Designing a nanobody against FlgN

The target is the flagellar biosynthesis protein FlgN from Saccharibacillus: MSLKQLVGQLEQLNLSHIEMIEIAETKKEAVIKNDIDTFIATMNRESKLLKRIQGEDDLRAELAYAFMQERGIKSRLKLTIAEISRLVFDPDEKRELLDVHARLSETLHRLKAINETNKQLIEQALSFIDLSMELMAHRPDQEVTYQHPGAKSYGYGQSGMFNRRG

The starting nanobody, numbered sequentially along the chain: QVQLVESGGGLVQAEGSLRLSCLVSGDIFSRSILGWYRQAPGKQREFVARIYVGGDTDYADSVRGRFTISKDNSKKTLYLQMGSLQPEDTAVYYCRLRSARDYWGQGTQVTVSS

All structures and binding outcomes here are computed predictions, not measurements.

1. The first design carries R98T, in CDR3. The binder's Arg98 rests against the target's Ile18 and forms salt bridges with its Glu22 and Glu25, while lying near the like-charged target residue Arg110. The mutation seems, by prediction, to hurt binding badly. No reliable bound arrangement emerges. Threonine is short and neutral, so it probably cannot replace a long, positive side chain that reaches the acidic patch. The starting design remains the incumbent, the best design so far.

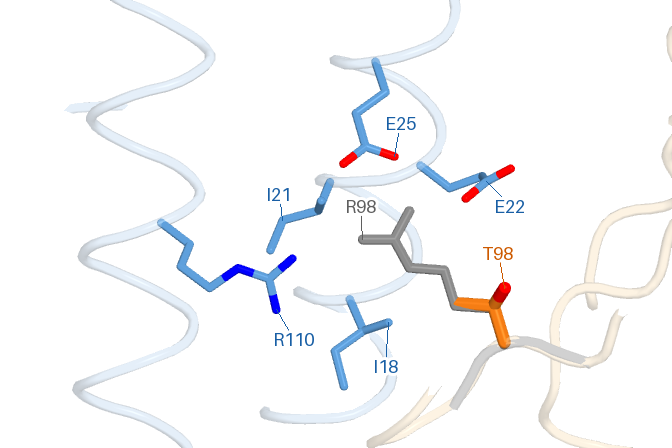
R98T overlaid on the earlier pose near target Ile18, Glu22, Glu25 and Arg110, with the old side chain gray, the new one orange and target residues blue. Each close-up shows one of several predicted models, with close polar atoms joined by dashes; the text goes by what most predictions agree on, which may be fewer bonds.

2. Y52L changes CDR2, where the binder's Tyr52 lies against the target's Glu22, Ile23 and Arg45 and hydrogen bonds to its Thr26. Predicted affinity shows a steep decline from the incumbent, and the mutation is dropped. The variant cannot be placed on the target with confidence. Leucine is hydrophobic but lacks a broad, flat ring, which may be needed to span this stretch of helical surface.

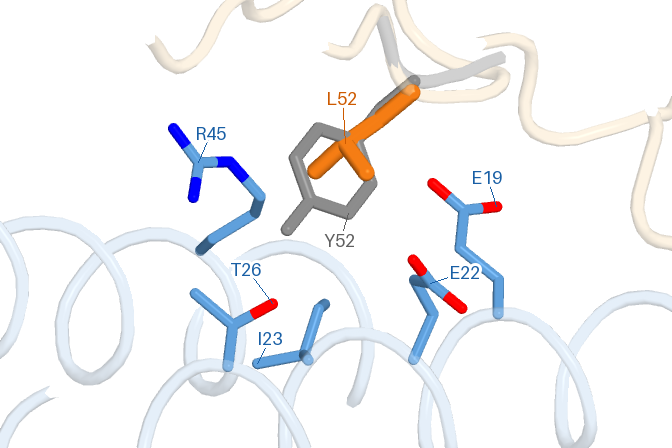
Y52L overlaid on the earlier pose, with target Glu19, Glu22, Ile23, Thr26 and Arg45.

3. D56S replaces a CDR2 aspartate that sits against the target's Arg45 and forms a salt bridge with it. Under this variant, interaction with the target is expected to be strongly disfavoured, so Asp56 stays. The binding mode becomes uncertain. Serine can hydrogen bond but has no negative charge to offer an arginine, which suggests that the ion pair helps anchor the loop.

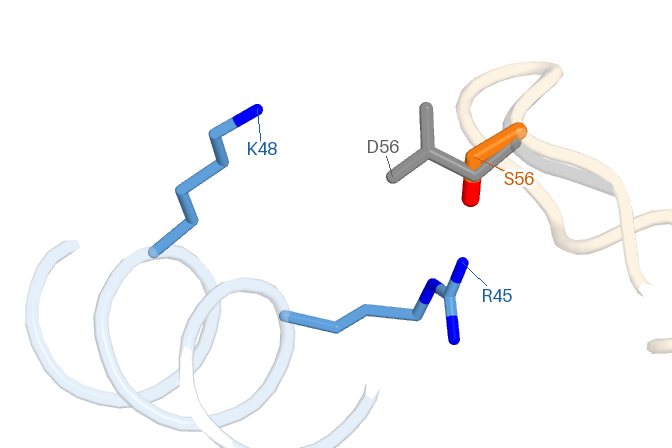
D56S overlaid on the earlier pose, with target Arg45 and Lys48.

4. D58E lengthens another CDR2 aspartate, also paired with the target's Arg45, by one methylene group. The mutation lowers predicted affinity and is set aside. Glu58 keeps the salt bridge, but the nanobody shifts and its Tyr52 loses the hydrogen bond to the target's Thr26. The longer side chain may preserve its pairing only by moving the rest of the interface, a reminder that reach matters as well as charge.

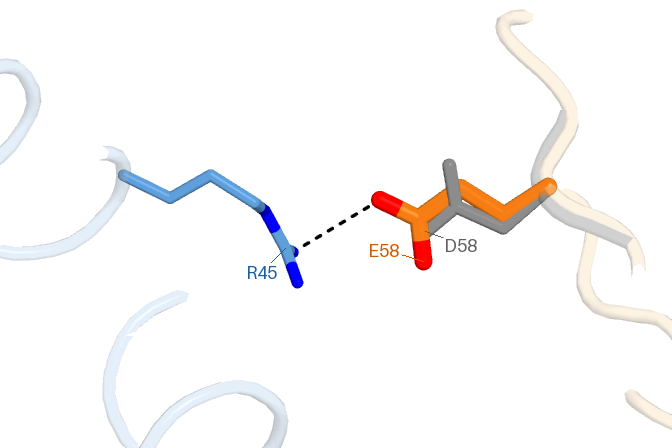
D58E beside target Arg45, with the old binder overlaid on the new pose.

5. S99I alters the CDR3 serine that just grazes the target's Leu15 and Ile18. This variant gives a large predicted loss of affinity, and the incumbent stands. No dependable complex is obtained. Although the neighbouring target residues are hydrophobic, there may be too little room for isoleucine, or the loop may need a polar side chain here to hold its shape.

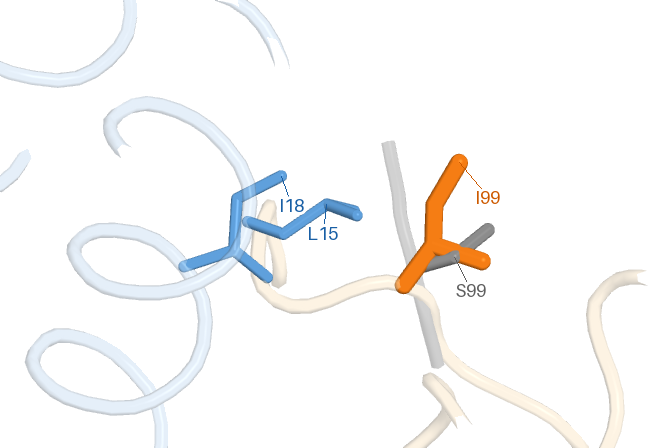
S99I overlaid on the earlier pose, with target Leu15 and Ile18.

6. Next comes G54D, at a CDR2 glycine that makes only faint contact with the target's Glu19. Modelled binding is enhanced by it, and this design becomes the incumbent. Asp54 forms a salt bridge with the target's Lys48. Elsewhere, the binder's Tyr52 loses its contact with target Glu22 and its hydrogen bond to target Thr26, and the binder's Asp56 no longer lies snugly against target Arg45. The new charge pair apparently outweighs those losses.

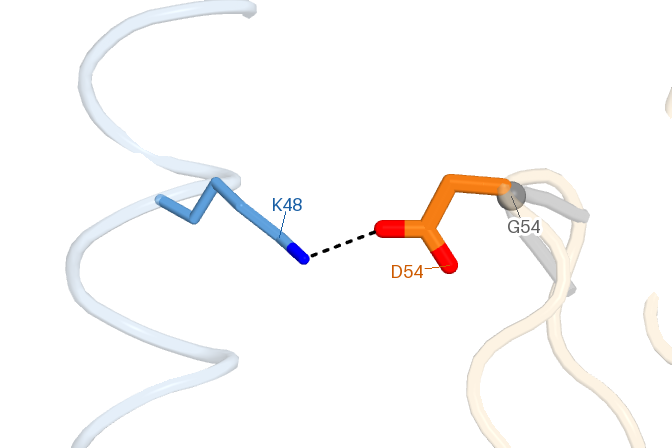
G54D with target Lys48.

7. R98T is now tried with Asp54 in place. The binder's Arg98 still touches the target's Ile18 and pairs with its Glu22 and Glu25, close to its Arg110. The prediction is that the mutation hurts binding severely, so Arg98 is retained. Once again the nanobody finds no convincing position. The added salt bridge in CDR2 does not appear to compensate for removing the charge in CDR3.

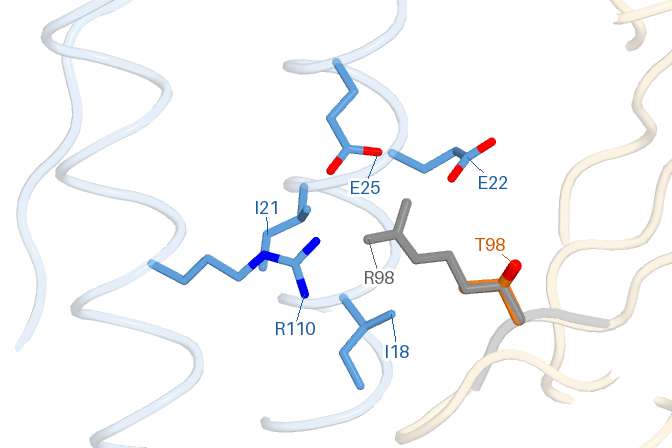
R98T overlaid on the pose of the G54D design, with target Ile18, Ile21, Glu22, Glu25 and Arg110.

8. R31P moves to CDR1, where the binder's Arg31 leans on the target's Leu15. Computed affinity declines from the incumbent, and the mutation is not kept. Pro31 still touches that leucine, but the binder's Asp54 now sits near the target's Glu19, bringing negative charges together. That repulsion may contribute, as may proline's rigid backbone and the loss of a long, positive side chain.

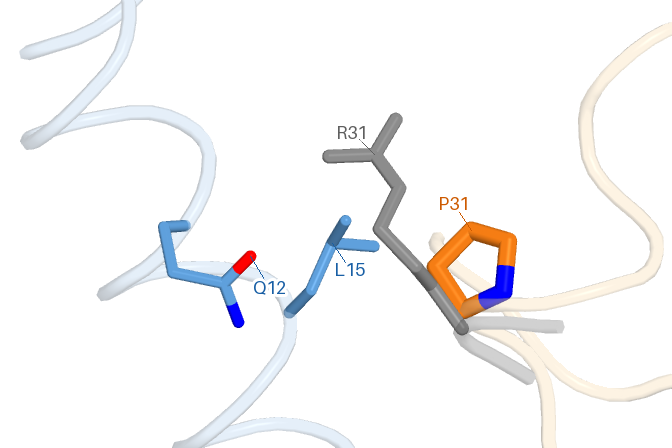
R31P with target Gln12 and Leu15.

9. Y52D puts an acid in place of the binder's Tyr52, which in the incumbent contacts the target's Ile23 and Arg45. Interaction with the target is predicted to be heavily disfavoured, and the incumbent is unchanged. The modelling yields no trustworthy placement. Aspartate might in principle pair with the arginine, but it offers little surface to the isoleucine and brings negative charge toward the target's Glu19 and Glu22. As with leucine, the missing ring is a likely cause.

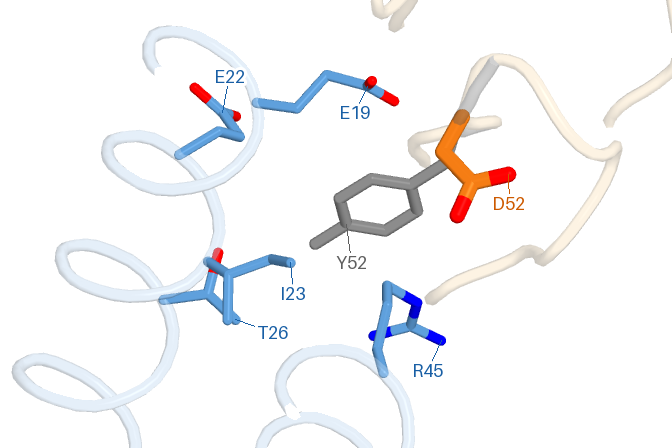
Y52D overlaid on the earlier pose, with target Glu19, Glu22, Ile23, Thr26 and Arg45.

10. D54Y exchanges the binder's Asp54, the partner of the target's Lys48, for an aromatic residue. This sharply lowers expected affinity, so Asp54 stays. Tyr54 settles against the target's Arg52, while the binder's Tyr52 picks up contacts with target Glu19 and Glu22, but the salt bridge to the lysine is gone. Added surface contact seems a poor substitute for a matching charge, and the extra bulk may itself be a burden.

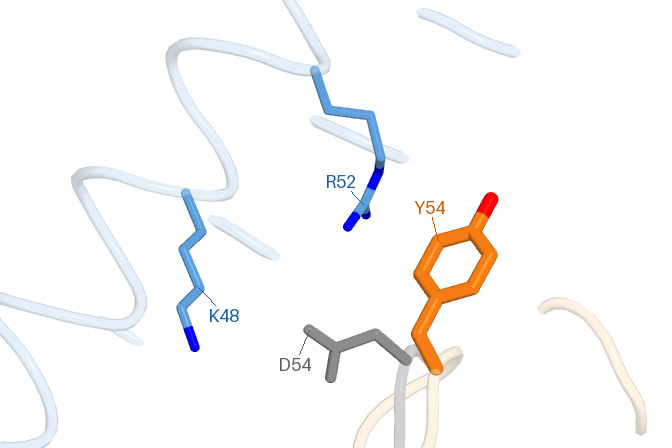
D54Y with target Lys48 and Arg52.

11. R31K swaps the CDR1 arginine lying against the target's Leu15 for lysine. The result is approximate parity in predicted affinity, and the incumbent keeps Arg31. Lys31 makes the same contact with the leucine. Both side chains have a long hydrocarbon stem and a positive tip, so arginine's particular head group is probably not essential.

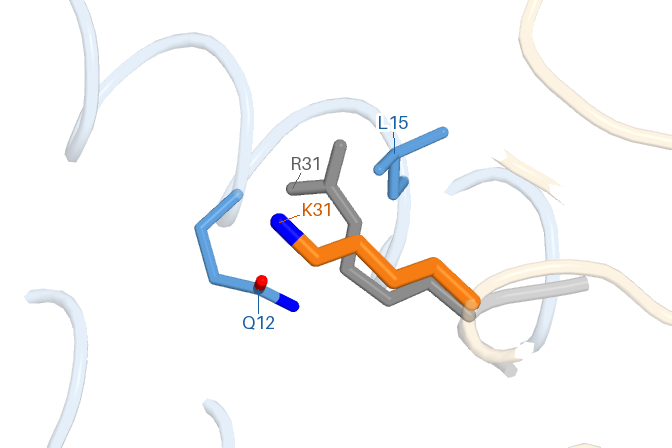
R31K with target Gln12 and Leu15.

12. Here R31T is examined, again at the binder arginine that meets the target's Leu15. Computed binding is diminished by it, and Arg31 remains. Thr31 has no persistent contact with the target. In the framework, the binder's Arg64 gains a salt bridge to target Asp35 and a hydrogen bond to target Thr38, evidently without making up the difference. Taken with the proline and lysine results, this suggests that position 31 prefers a long, flexible, positive side chain.

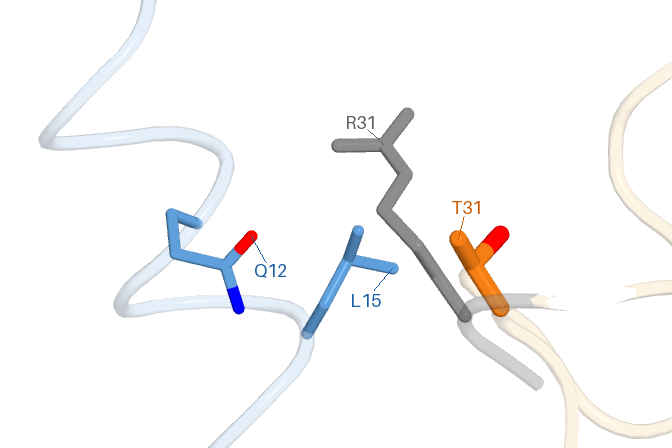
R31T with target Gln12 and Leu15.

13. Y52W substitutes tryptophan for the CDR2 tyrosine that contacts the target's Ile23 and Arg45. In the prediction it seems to help binding, and this design, which also carries G54D, becomes the incumbent. Trp52 keeps those contacts and extends to the target's Glu22. Its larger ring system plausibly covers more of the surface, which fits the poor showing of leucine and aspartate. The tyrosine hydroxyl appears dispensable, its bond to target Thr26 having already disappeared with G54D.

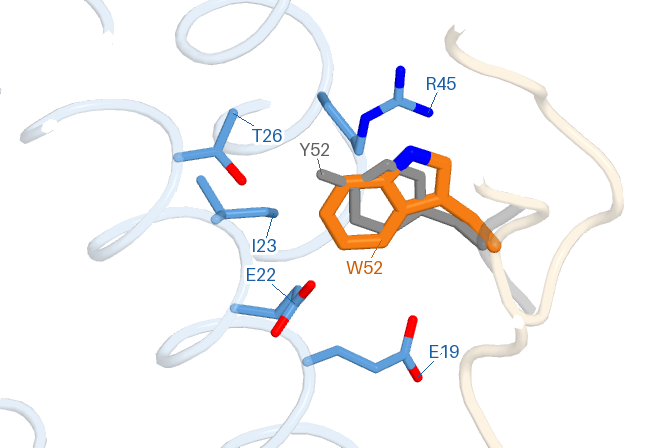
Y52W with target Glu19, Glu22, Ile23, Thr26 and Arg45.

14. S99T adds a methyl group to the CDR3 serine at the fringe of the target's Leu15 and Ile18. Predicted affinity shows no real departure from the incumbent, which retains Ser99. Thr99 only brushes the target's Ile18. Elsewhere the binder's Ile28 meets target Leu15, its Asp56 closes in on target Arg45, and its Ala100 backbone hydrogen bonds to target Arg110, all without a net benefit. Compared with isoleucine, threonine is probably tolerated because it stays small and polar.

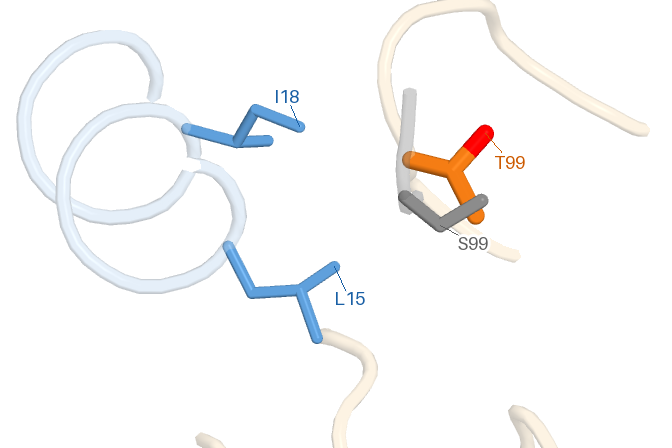
S99T with target Leu15 and Ile18.

15. I33V trims a CDR1 isoleucine that lies against the target's Glu19 and Glu22. Under this variant, interaction with the target is predicted to be favoured, and it becomes the incumbent. Val33 touches only Glu22, while the binder's Ile28 reaches target Leu15 and its Ala100 backbone hydrogen bonds to target Arg110. Those additions also appeared with S99T to no advantage, so the contacts do not fully explain the gain. The smaller side chain may simply fit more comfortably beside the glutamates.

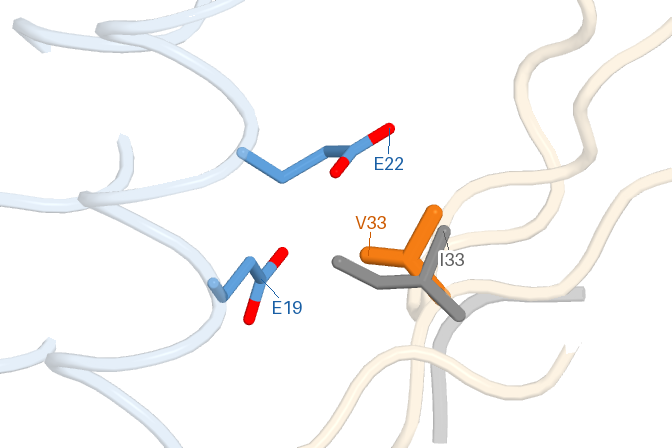
I33V with target Glu19 and Glu22.

The best design overall combines I33V, Y52W and G54D, and is predicted to bind far better than the start, with a confidently modelled interface: QVQLVESGGGLVQAEGSLRLSCLVSGDIFSRSVLGWYRQAPGKQREFVARIWVDGDTDYADSVRGRFTISKDNSKKTLYLQMGSLQPEDTAVYYCRLRSARDYWGQGTQVTVSS

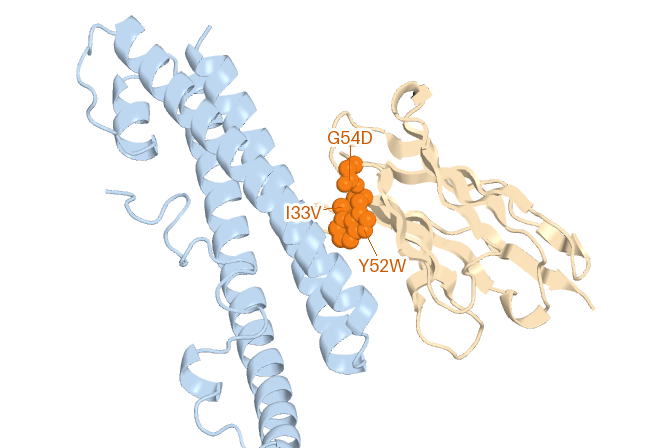
The whole final complex, with the target pale blue, the binder pale orange and side chains that differ from the start shown as orange spheres.

The predictions favour a binder that complements the charged patches on FlgN's helices. The target's Glu22 and Glu25 call for positive side chains. The binder's Arg98 pairs with both, and replacing it with threonine is costly in each background tried. The binder's Arg50 and Arg96 also pair with Glu22, though neither is tested by mutation. The target's Arg45 and Lys48 call for acids: in the final model, the binder's Asp54 pairs with both and its Asp56 with Arg45. Aspartate is also preferred to glutamate at binder position 58, although its salt bridge is absent from the final model.

Between these patches, the predictions favour a large aromatic residue at binder position 52, with tryptophan the best tried, covering the target's Glu22, Ile23 and Arg45. Valine suits binder position 33, arginine or lysine suits position 31 beside the target's Leu15, and a small polar residue suits position 99. They argue against removing the charges at 54, 56 or 98, giving up the ring at 52, putting proline or threonine at 31, or placing a bulkier hydrophobic residue such as isoleucine at 99.